A tyrosine projects from the β-sheet of the target, an exosome subunit from Pyrobaculum, offering a ring to pack against and a hydroxyl to hydrogen-bond with. The starting design, an 80-residue minibinder, meets it with a loop and a long helix, while the binder's third strand pairs with the edge of the sheet. All structures and binding effects described here come from computation, not measurement.

Target sequence: MRCRYVEISVIIHATESLERVLEALRNFFGPLPIVVEVYEGHHGNPIYLATSYVEDCDGLLDKLCAAFSREVPASRGEGEGLYYLRLDKQALARGQVRAVDHDDVVRLKIRTKGDLCTG

Starting binder: QLKKFKLKLKGGRTVEILRLSGGKYVLIVRGKIKIKSSKNEEEEIYAHYRRNRETTIFLIRELMELMEEEERRRRRRRRQ

Backbone model:
């Protein structure tokens, strides 16, 4: 097993549809157990953090690698096999996977044995 | 039928399970987690997540187990 886990997180603001963002996650990542934590923003508005944690994830790595033609623009973290990837939240809502460097993102923390993509 | 969790988390937070369209489940954690700064809201949220990561992963695994258990019960009752 190449993939140890993929940790998924996204902040969802009150101006957004919680259900639509969660559906976008499940359309790409499959049937996810999702935990949503509700925060009270500085002005009293709700802010949501949706998270999931996938351990049987070799297929997900293959899907990501295929989507980026084996050149996944992930940052490397400390330690072996630790990668961070930021996906455009709005593109994902349209079924598209796009790596970006801004803040409106789905965050992936990926732990592997060895390289993120093989071959 | 999916069970509601009744878990007491640190700070009096409550846990409930919601069923979304298409029969998909979400576990909601509600509590008294107030963001202190309007300038750094996202950083505060991710910092809180990092401090509580193990609890959150435990809840994710519990929800996964319940979803899988419910699927197995449905299969046995229907008999193919």
């Amino acid at each position: 097993m190449r993939c140890r886990y993929v940790e998924i997180s996204v902040i969802i603001h009150a101006t957004e549809s919680l259900e639509r963002v969660l559906e976008a996650l499940r359309n790409f990542f499959g049937p996810l157990p999702i935990v949503v934590e509700v925060y009270e923003g500085h002005h009293g508005n709700p802010i949501y953090l949706a998270t999931s944690y996938v351990e049987d994830c070799d297929g997900l790595l293959d899907k990501l690698c295929a989507a980026f033609s084996r050149e996944v623009p992930a940052s490397r973290g400390e330690g072996e096999g630790l990668y961070y990837l930021r996906l455009d939240k709005q593109a994902l809502a349209r079924g598209q996977v796009r790596a970006v460097d801004h803040d409106d993102v789905v965050r992936l923390k990926i732990r592997t044995k060895g390289d993120l993509c093989t071959g | 039928q999916l069970k509601k969790f009744k878990l007491k988390l640190k700070g009096g937070r409550t846990v409930e399970i919601l069923r979304l369209s298409g029969g998909k489940y979400v576990l909601i954690v509600r509590g008294k987690i107030k963001i202190k700064s309007s300038k750094n809201e996202e950083e505060e949220i991710y910092a809180h997540y990092r401090r509580n990561r193990e609890t959150t992963i435990f809840l994710i695994r519990e929800l996964m187990e319940l979803m899988e258990e419910e699927e197995r019960r449905r299969r046995r009752r229907r008999r193919q």

That tyrosine is target Y39. Every substitution is made in the binder, and each mutant is built on and compared with the incumbent, the best design so far.

## Mutant 1: L59→R

L59, in the helix, only grazes target V35. True or false: the L59→R mutant binds less tightly than the incumbent.

Result: True, it is predicted to bind less tightly. R59 forms a salt bridge with target E37, but binder R13 loses its own bridge to that residue, and binder R50 ends up near the like charge of target R107. The new bridge seems to be merely a trade, with added repulsion.

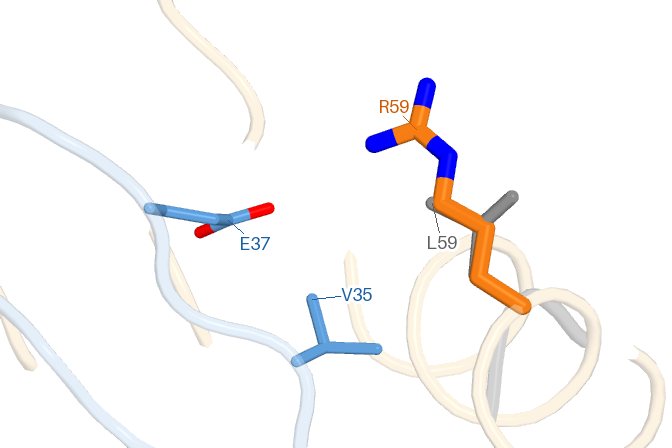
L59→R beside target V35 and E37, with the old side chain gray, the new one orange and target residues blue. The close-ups each come from a single predicted structure, whose polar contacts are dashed; the text counts only contacts that most of the models share.

## Mutant 2: R53→M

Helix residue R53 lies against target E7 and forms a salt bridge with it, close to the positive target K109. Would R53→M disrupt binding?

Result: Yes, predicted binding is weaker. M53 hardly reaches E7. Losing the bridge apparently costs more than escaping the repulsion from K109 saves.

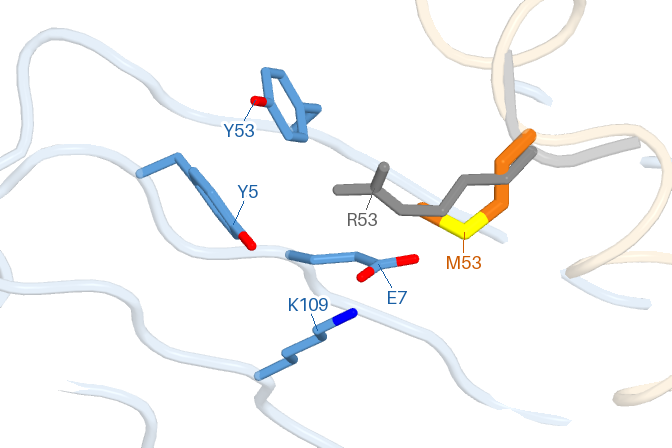
R53→M with target Y5, E7, Y53 and K109.

## Mutant 3: K36→L

Loop residue K36 hydrogen-bonds through its backbone to target H42. Does K36→L weaken or strengthen the binder's grip?

Result: It weakens the modelled grip. L36 only brushes H42, the hydrogen bond is gone, and binder I28 leaves target V36. Since the lost bond came from the backbone, leucine may act by changing how the loop sits.

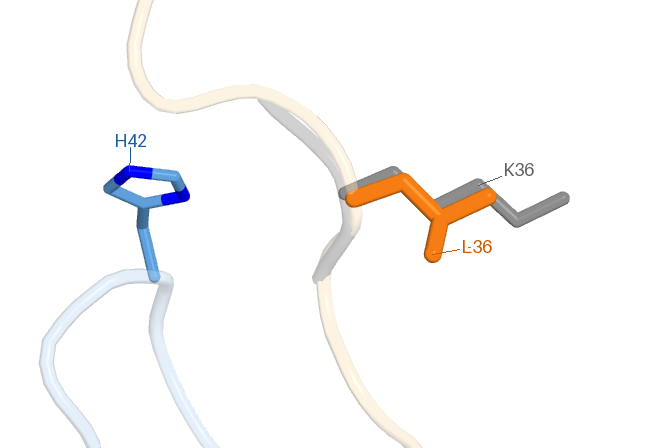
K36→L beside target H42.

## Mutant 4: Y46→W and R53→K

In the helix, Y46 rests on target I11, L49 and R107, while R53 pairs with target E7. If the incumbent acquires Y46→W and R53→K, which way does binding move?

Result: Downward, the prediction says. W46 keeps the tyrosine's partners and adds target S9, and K53 retains the salt bridge. These contacts do not explain the loss, and this mutant alone cannot assign it to either substitution.

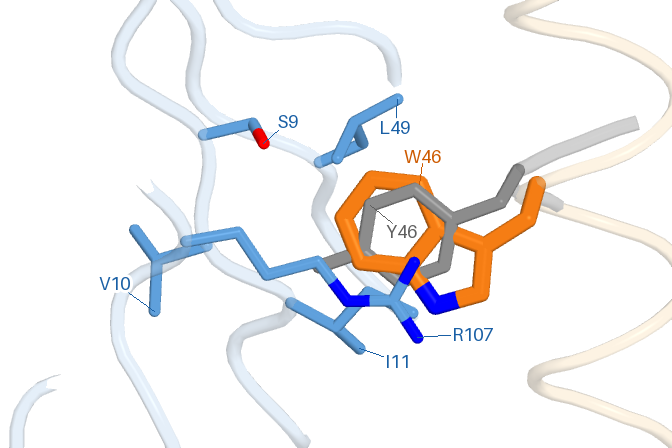
Y46→W with target S9, I11, L49 and R107.

## Mutant 5: R13→E and L27→R

R13, on the second strand, forms a salt bridge with target E37. L27, on the third, touches target V35 and pairs its backbone with target I34 and V36. Would R13→E with L27→R make the binder better?

Result: Probably not; it looks worse in the model. E13 has no lasting target contact. R27 bridges to target E19 and touches V36 but loses the backbone pairing, and binder I28 bonds to V36 instead. This suggests a slipped strand, though the charge reversal at position 13 may also contribute.

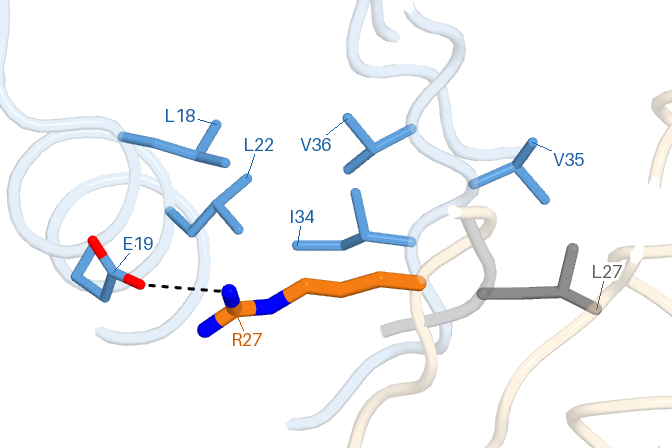
L27→R with target E19, L22, I34, V35 and V36.

## Mutant 6: E42→V and H48→I

Along the helix, E42 touches target I11, and H48 both lies against target Y39 and hydrogen-bonds to it. E42→V plus H48→I: good idea or bad idea for binding?

Result: Neither, really. Computed binding holds steady. Both new side chains keep the packing, but the bond to Y39 disappears. Gains elsewhere, including a salt bridge from binder E43 to target R107, may compensate. Neither substitution is kept.

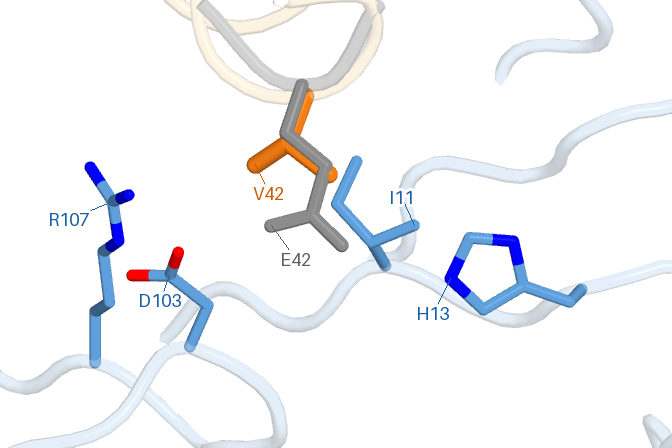
E42→V with target I11, H13, D103 and R107.

## Mutant 7: S37→I and R53→G

Loop residue S37 makes glancing contact with target H42, and R53 holds the helix's salt bridge to target E7. True or false: the mutant with S37→I and R53→G binds less tightly than the incumbent.

Result: True, and the predicted loss is large. The binder cannot be placed reliably on the target, so no new contacts can be described. Glycine cannot form the bridge and tends to destabilize helices, a plausible cause, but S37→I may share the blame.

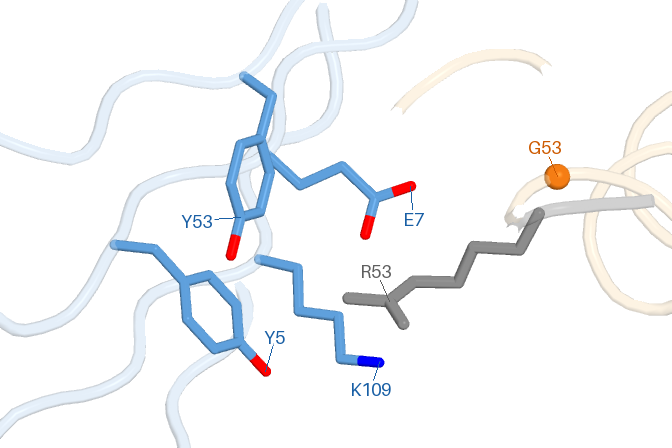
The R53→G site with target Y5, E7, Y53 and K109.

## Mutant 8: R53→A

R53 reaches from the helix to target E7, whereas alanine is short and uncharged but well suited to helices. Would R53→A disrupt binding?

Result: Yes, binding is expected to suffer. A53 makes no persistent contact with the target, and a new bridge from binder E43 to target R107 does not rescue the design. Favoring a helix appears insufficient at this position.

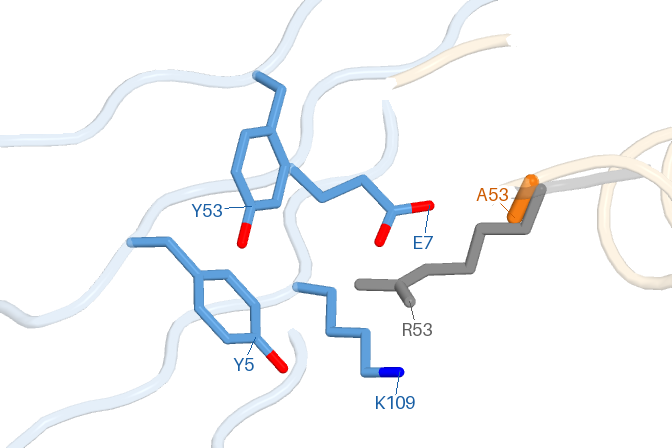
R53→A with target Y5, E7, Y53 and K109.

## Mutant 9: R53→K

Lysine shares the positive charge that R53 presents to target E7. Does R53→K, on its own, weaken or strengthen the grip?

Result: It weakens the predicted grip. K53 keeps the salt bridge and remains near target K109, but no longer packs against E7, and binder I60 loses target T51. Arginine's reach and flat end group probably matter along with its charge. This substitution could account for the loss in mutant 4.

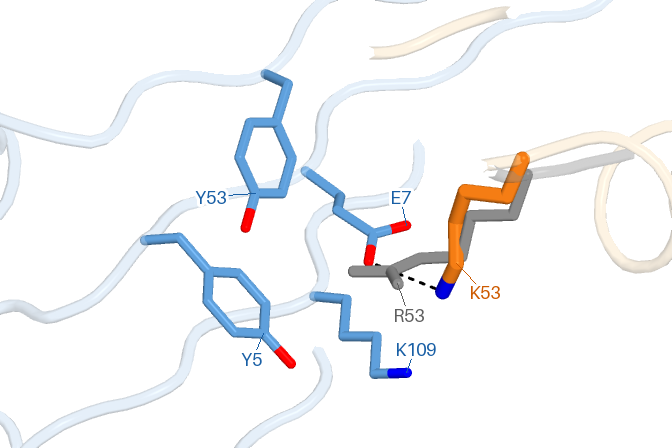
R53→K with target Y5, E7, Y53 and K109.

## Mutant 10: I28→Q

I28, on the third strand, leans on target V36. Supposing the incumbent acquires I28→Q, where does binding go?

Result: Probably nowhere; the prediction stays flat. Q28 lies against target V38 instead, while binder K24 and V26 lose their contacts with target R26 and L22, respectively. Position 28 seems to tolerate a polar side chain. The starting design remains the incumbent.

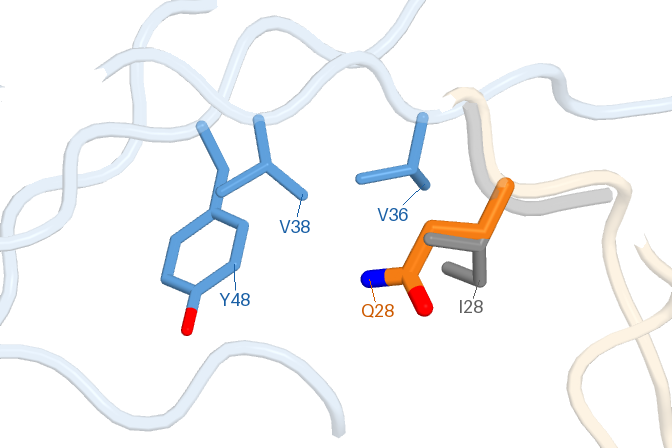
I28→Q with target V36, V38 and Y48.

## Mutant 11: K24→Q

K24, early in the third strand, lies against target R26. Would K24→Q make the binder better?

Result: Probably, yes. Predicted binding improves, and this mutant becomes the incumbent. Q24 hydrogen-bonds to the backbone of target L22 and L32 and nestles against target R26, P31 and L32. Binder Y25 gains backbone pairing with target L32 and I34, although binder R13 and S21 lose their links to target E37 and E19. The neutral amide likely anchors this end of the strand and extends the shared sheet, while removing a positive charge beside R26.

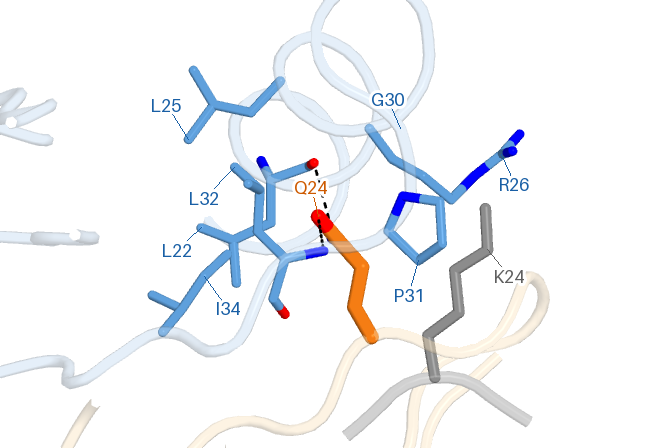
K24→Q with target L22, R26, P31, L32 and I34.

## Mutant 12: E42→R

In the new incumbent, helix residue E42 touches target I11 and H13 and hydrogen-bonds to the latter. Is E42→R a good idea or a bad one?

Result: Neither; modelled binding holds steady, and E42 stays. R42 keeps I11 but exchanges H13 for target D103, bonding to its backbone. Either charge can apparently find a partner here.

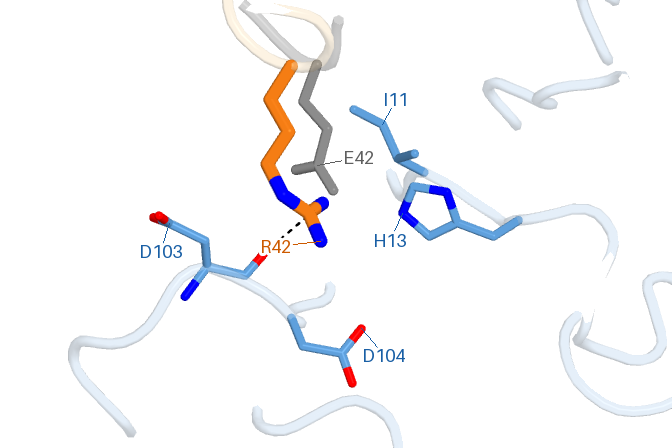
E42→R with target I11, H13, D103 and D104.

## Mutant 13: V29→L

V29, on the third strand, pairs its backbone with target V36 and V38 and touches target E37. True or false: the V29→L mutant binds less tightly than the incumbent.

Result: False; predicted binding is roughly equal. L29 preserves those contacts and adds target V35, so extra hydrophobic bulk seems to buy little. The incumbent stands.

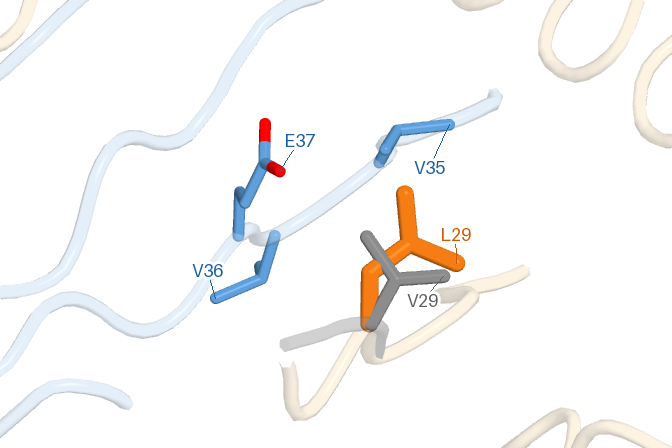
V29→L with target V35, V36 and E37.

## Mutant 14: S38→P

S38 sits in the loop before the helix, against target H42. Would S38→P disrupt binding?

Result: No, computed binding looks undisturbed. P38 still rests on H42, which suggests that the loop accommodates proline's restricted backbone. The substitution is not carried forward.

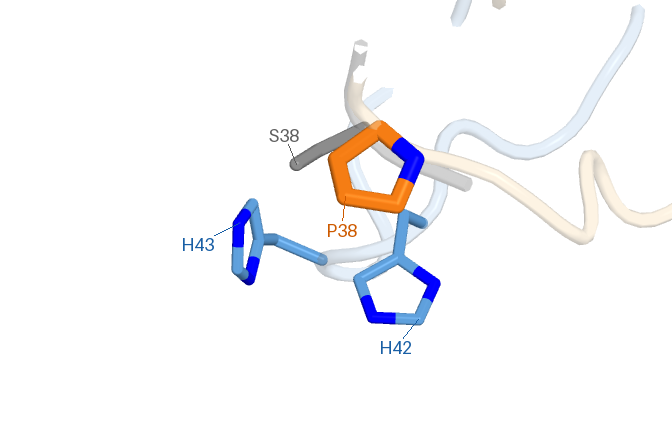
S38→P beside target H42 and H43.

## Mutant 15: I45→R

Helix residue I45 sits among target I11, Y39, I47 and L49. Does I45→R loosen or tighten the binder's hold?

Result: It is predicted to loosen it greatly. R45 touches the same residues, so the explanation probably lies in their chemistry. They form a largely hydrophobic patch, where arginine would give up water without finding an opposite charge.

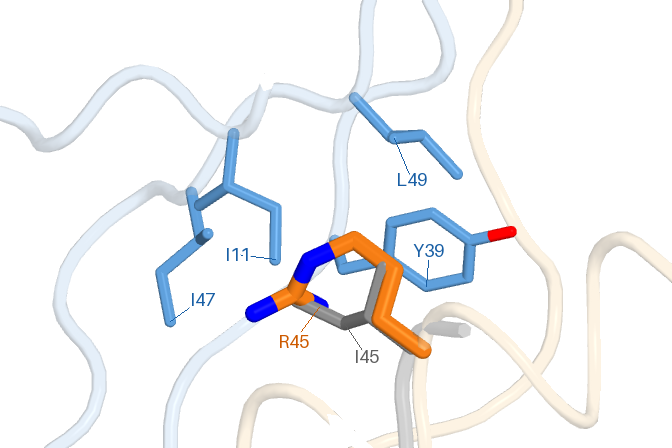
I45→R with target I11, Y39, I47 and L49.

## Mutant 16: V29→T and Y46→W

Strand residue V29 pairs with target V36 and V38 and touches target E37, while helix residue Y46 covers target I11, L49 and R107. If the incumbent takes on V29→T and Y46→W, which way does binding move?

Result: Upward, by prediction, and both substitutions enter the incumbent. T29 keeps valine's contacts, W46 adds target S9, and binder T56 gains target T51. The larger ring may cover the sheet better, and threonine may offer valine's branched shape with a polarity better suited to E37. Neither is tested alone, so the credit belongs to the pair.

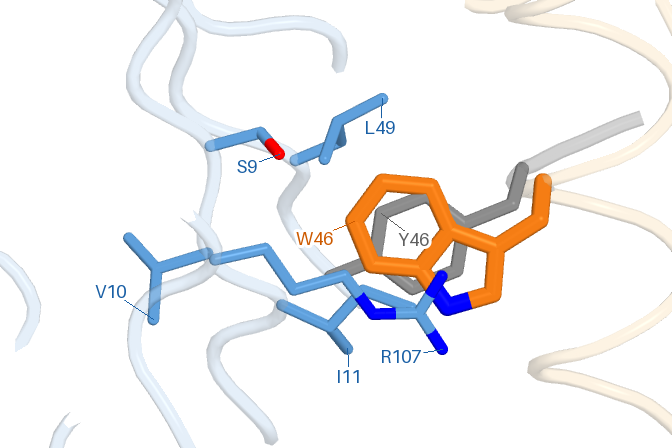
Y46→W with target S9, V10, I11, L49 and R107.

## Mutant 17: T29→A

T29 now supplies the backbone bonds to target V36 and V38 and lies against target E37. Would T29→A improve the binder?

Result: Probably not; predicted binding is worse, and T29 stays. A29 keeps V36 and E37, but both it and binder G31 lose their backbone bonds to V38. New loop contacts with target Y39 and E40 do not make up the difference. Valine, leucine and threonine all preserve the pairing, so some bulk probably helps hold the strand in place.

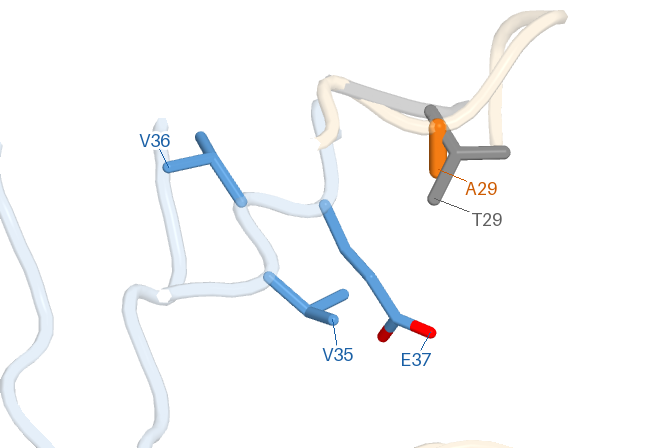
T29→A with target V35, V36 and E37.

## Mutant 18: I60→A and M64→A

Farther along the helix, I60 fits against target P33, V35, T51, S52 and Y53, and M64 also touches P33. I60→A with M64→A: good idea or bad idea?

Result: Bad idea; predicted binding drops. A64 still reaches P33, but A60 only skims P33, V35 and Y53. Lost packing at position 60 is the likelier cause, although the two substitutions are not separated.

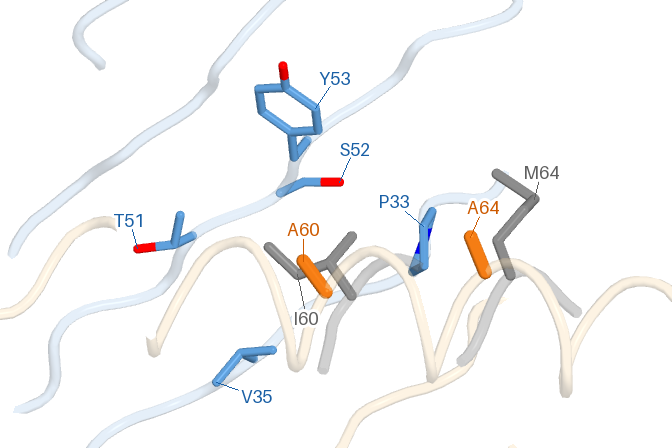
I60→A and M64→A with target P33, V35, T51, S52 and Y53.

## What this target wants

The best design overall is mutant 16, which carries K24→Q, V29→T and Y46→W. It is predicted to bind better than the starting design, and its interface is modelled with confidence.

Final binder: QLKKFKLKLKGGRTVEILRLSGGQYVLITRGKIKIKSSKNEEEEIWAHYRRNRETTIFLIRELMELMEEEERRRRRRRRQ

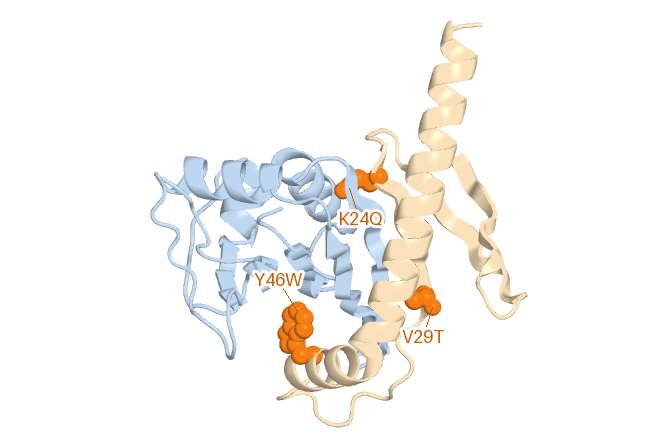
The whole final complex, with the target pale blue, the binder pale orange and the side chains that differ from the start as orange spheres.

The predictions favor a binder strand that pairs with the target's edge from L32 to V38, using the backbone of binder Y25, L27, T29 and G31. At one end they favor glutamine at position 24, whose amide bonds to the target backbone. Near the other, position 29 appears to need more bulk than alanine: valine and leucine are comparable, and threonine does better in combination with W46.

On the binder helix, they favor hydrophobic side chains against the face of the sheet: I45 in the patch beside target Y39, a large aromatic at 46, and I60 between target P33 and Y53. At binder position 53, arginine paired with target E7 outperforms lysine, methionine and alanine. Binder positions 28, 38 and 42 look more forgiving, at least for the substitutions tried.

The predictions argue against putting a charge at binder position 45, shrinking 60 and 64 together, combining R13→E with L27→R, or placing leucine at 36 or arginine at 59. An added salt bridge is no guarantee of improvement when existing contacts are lost along the way.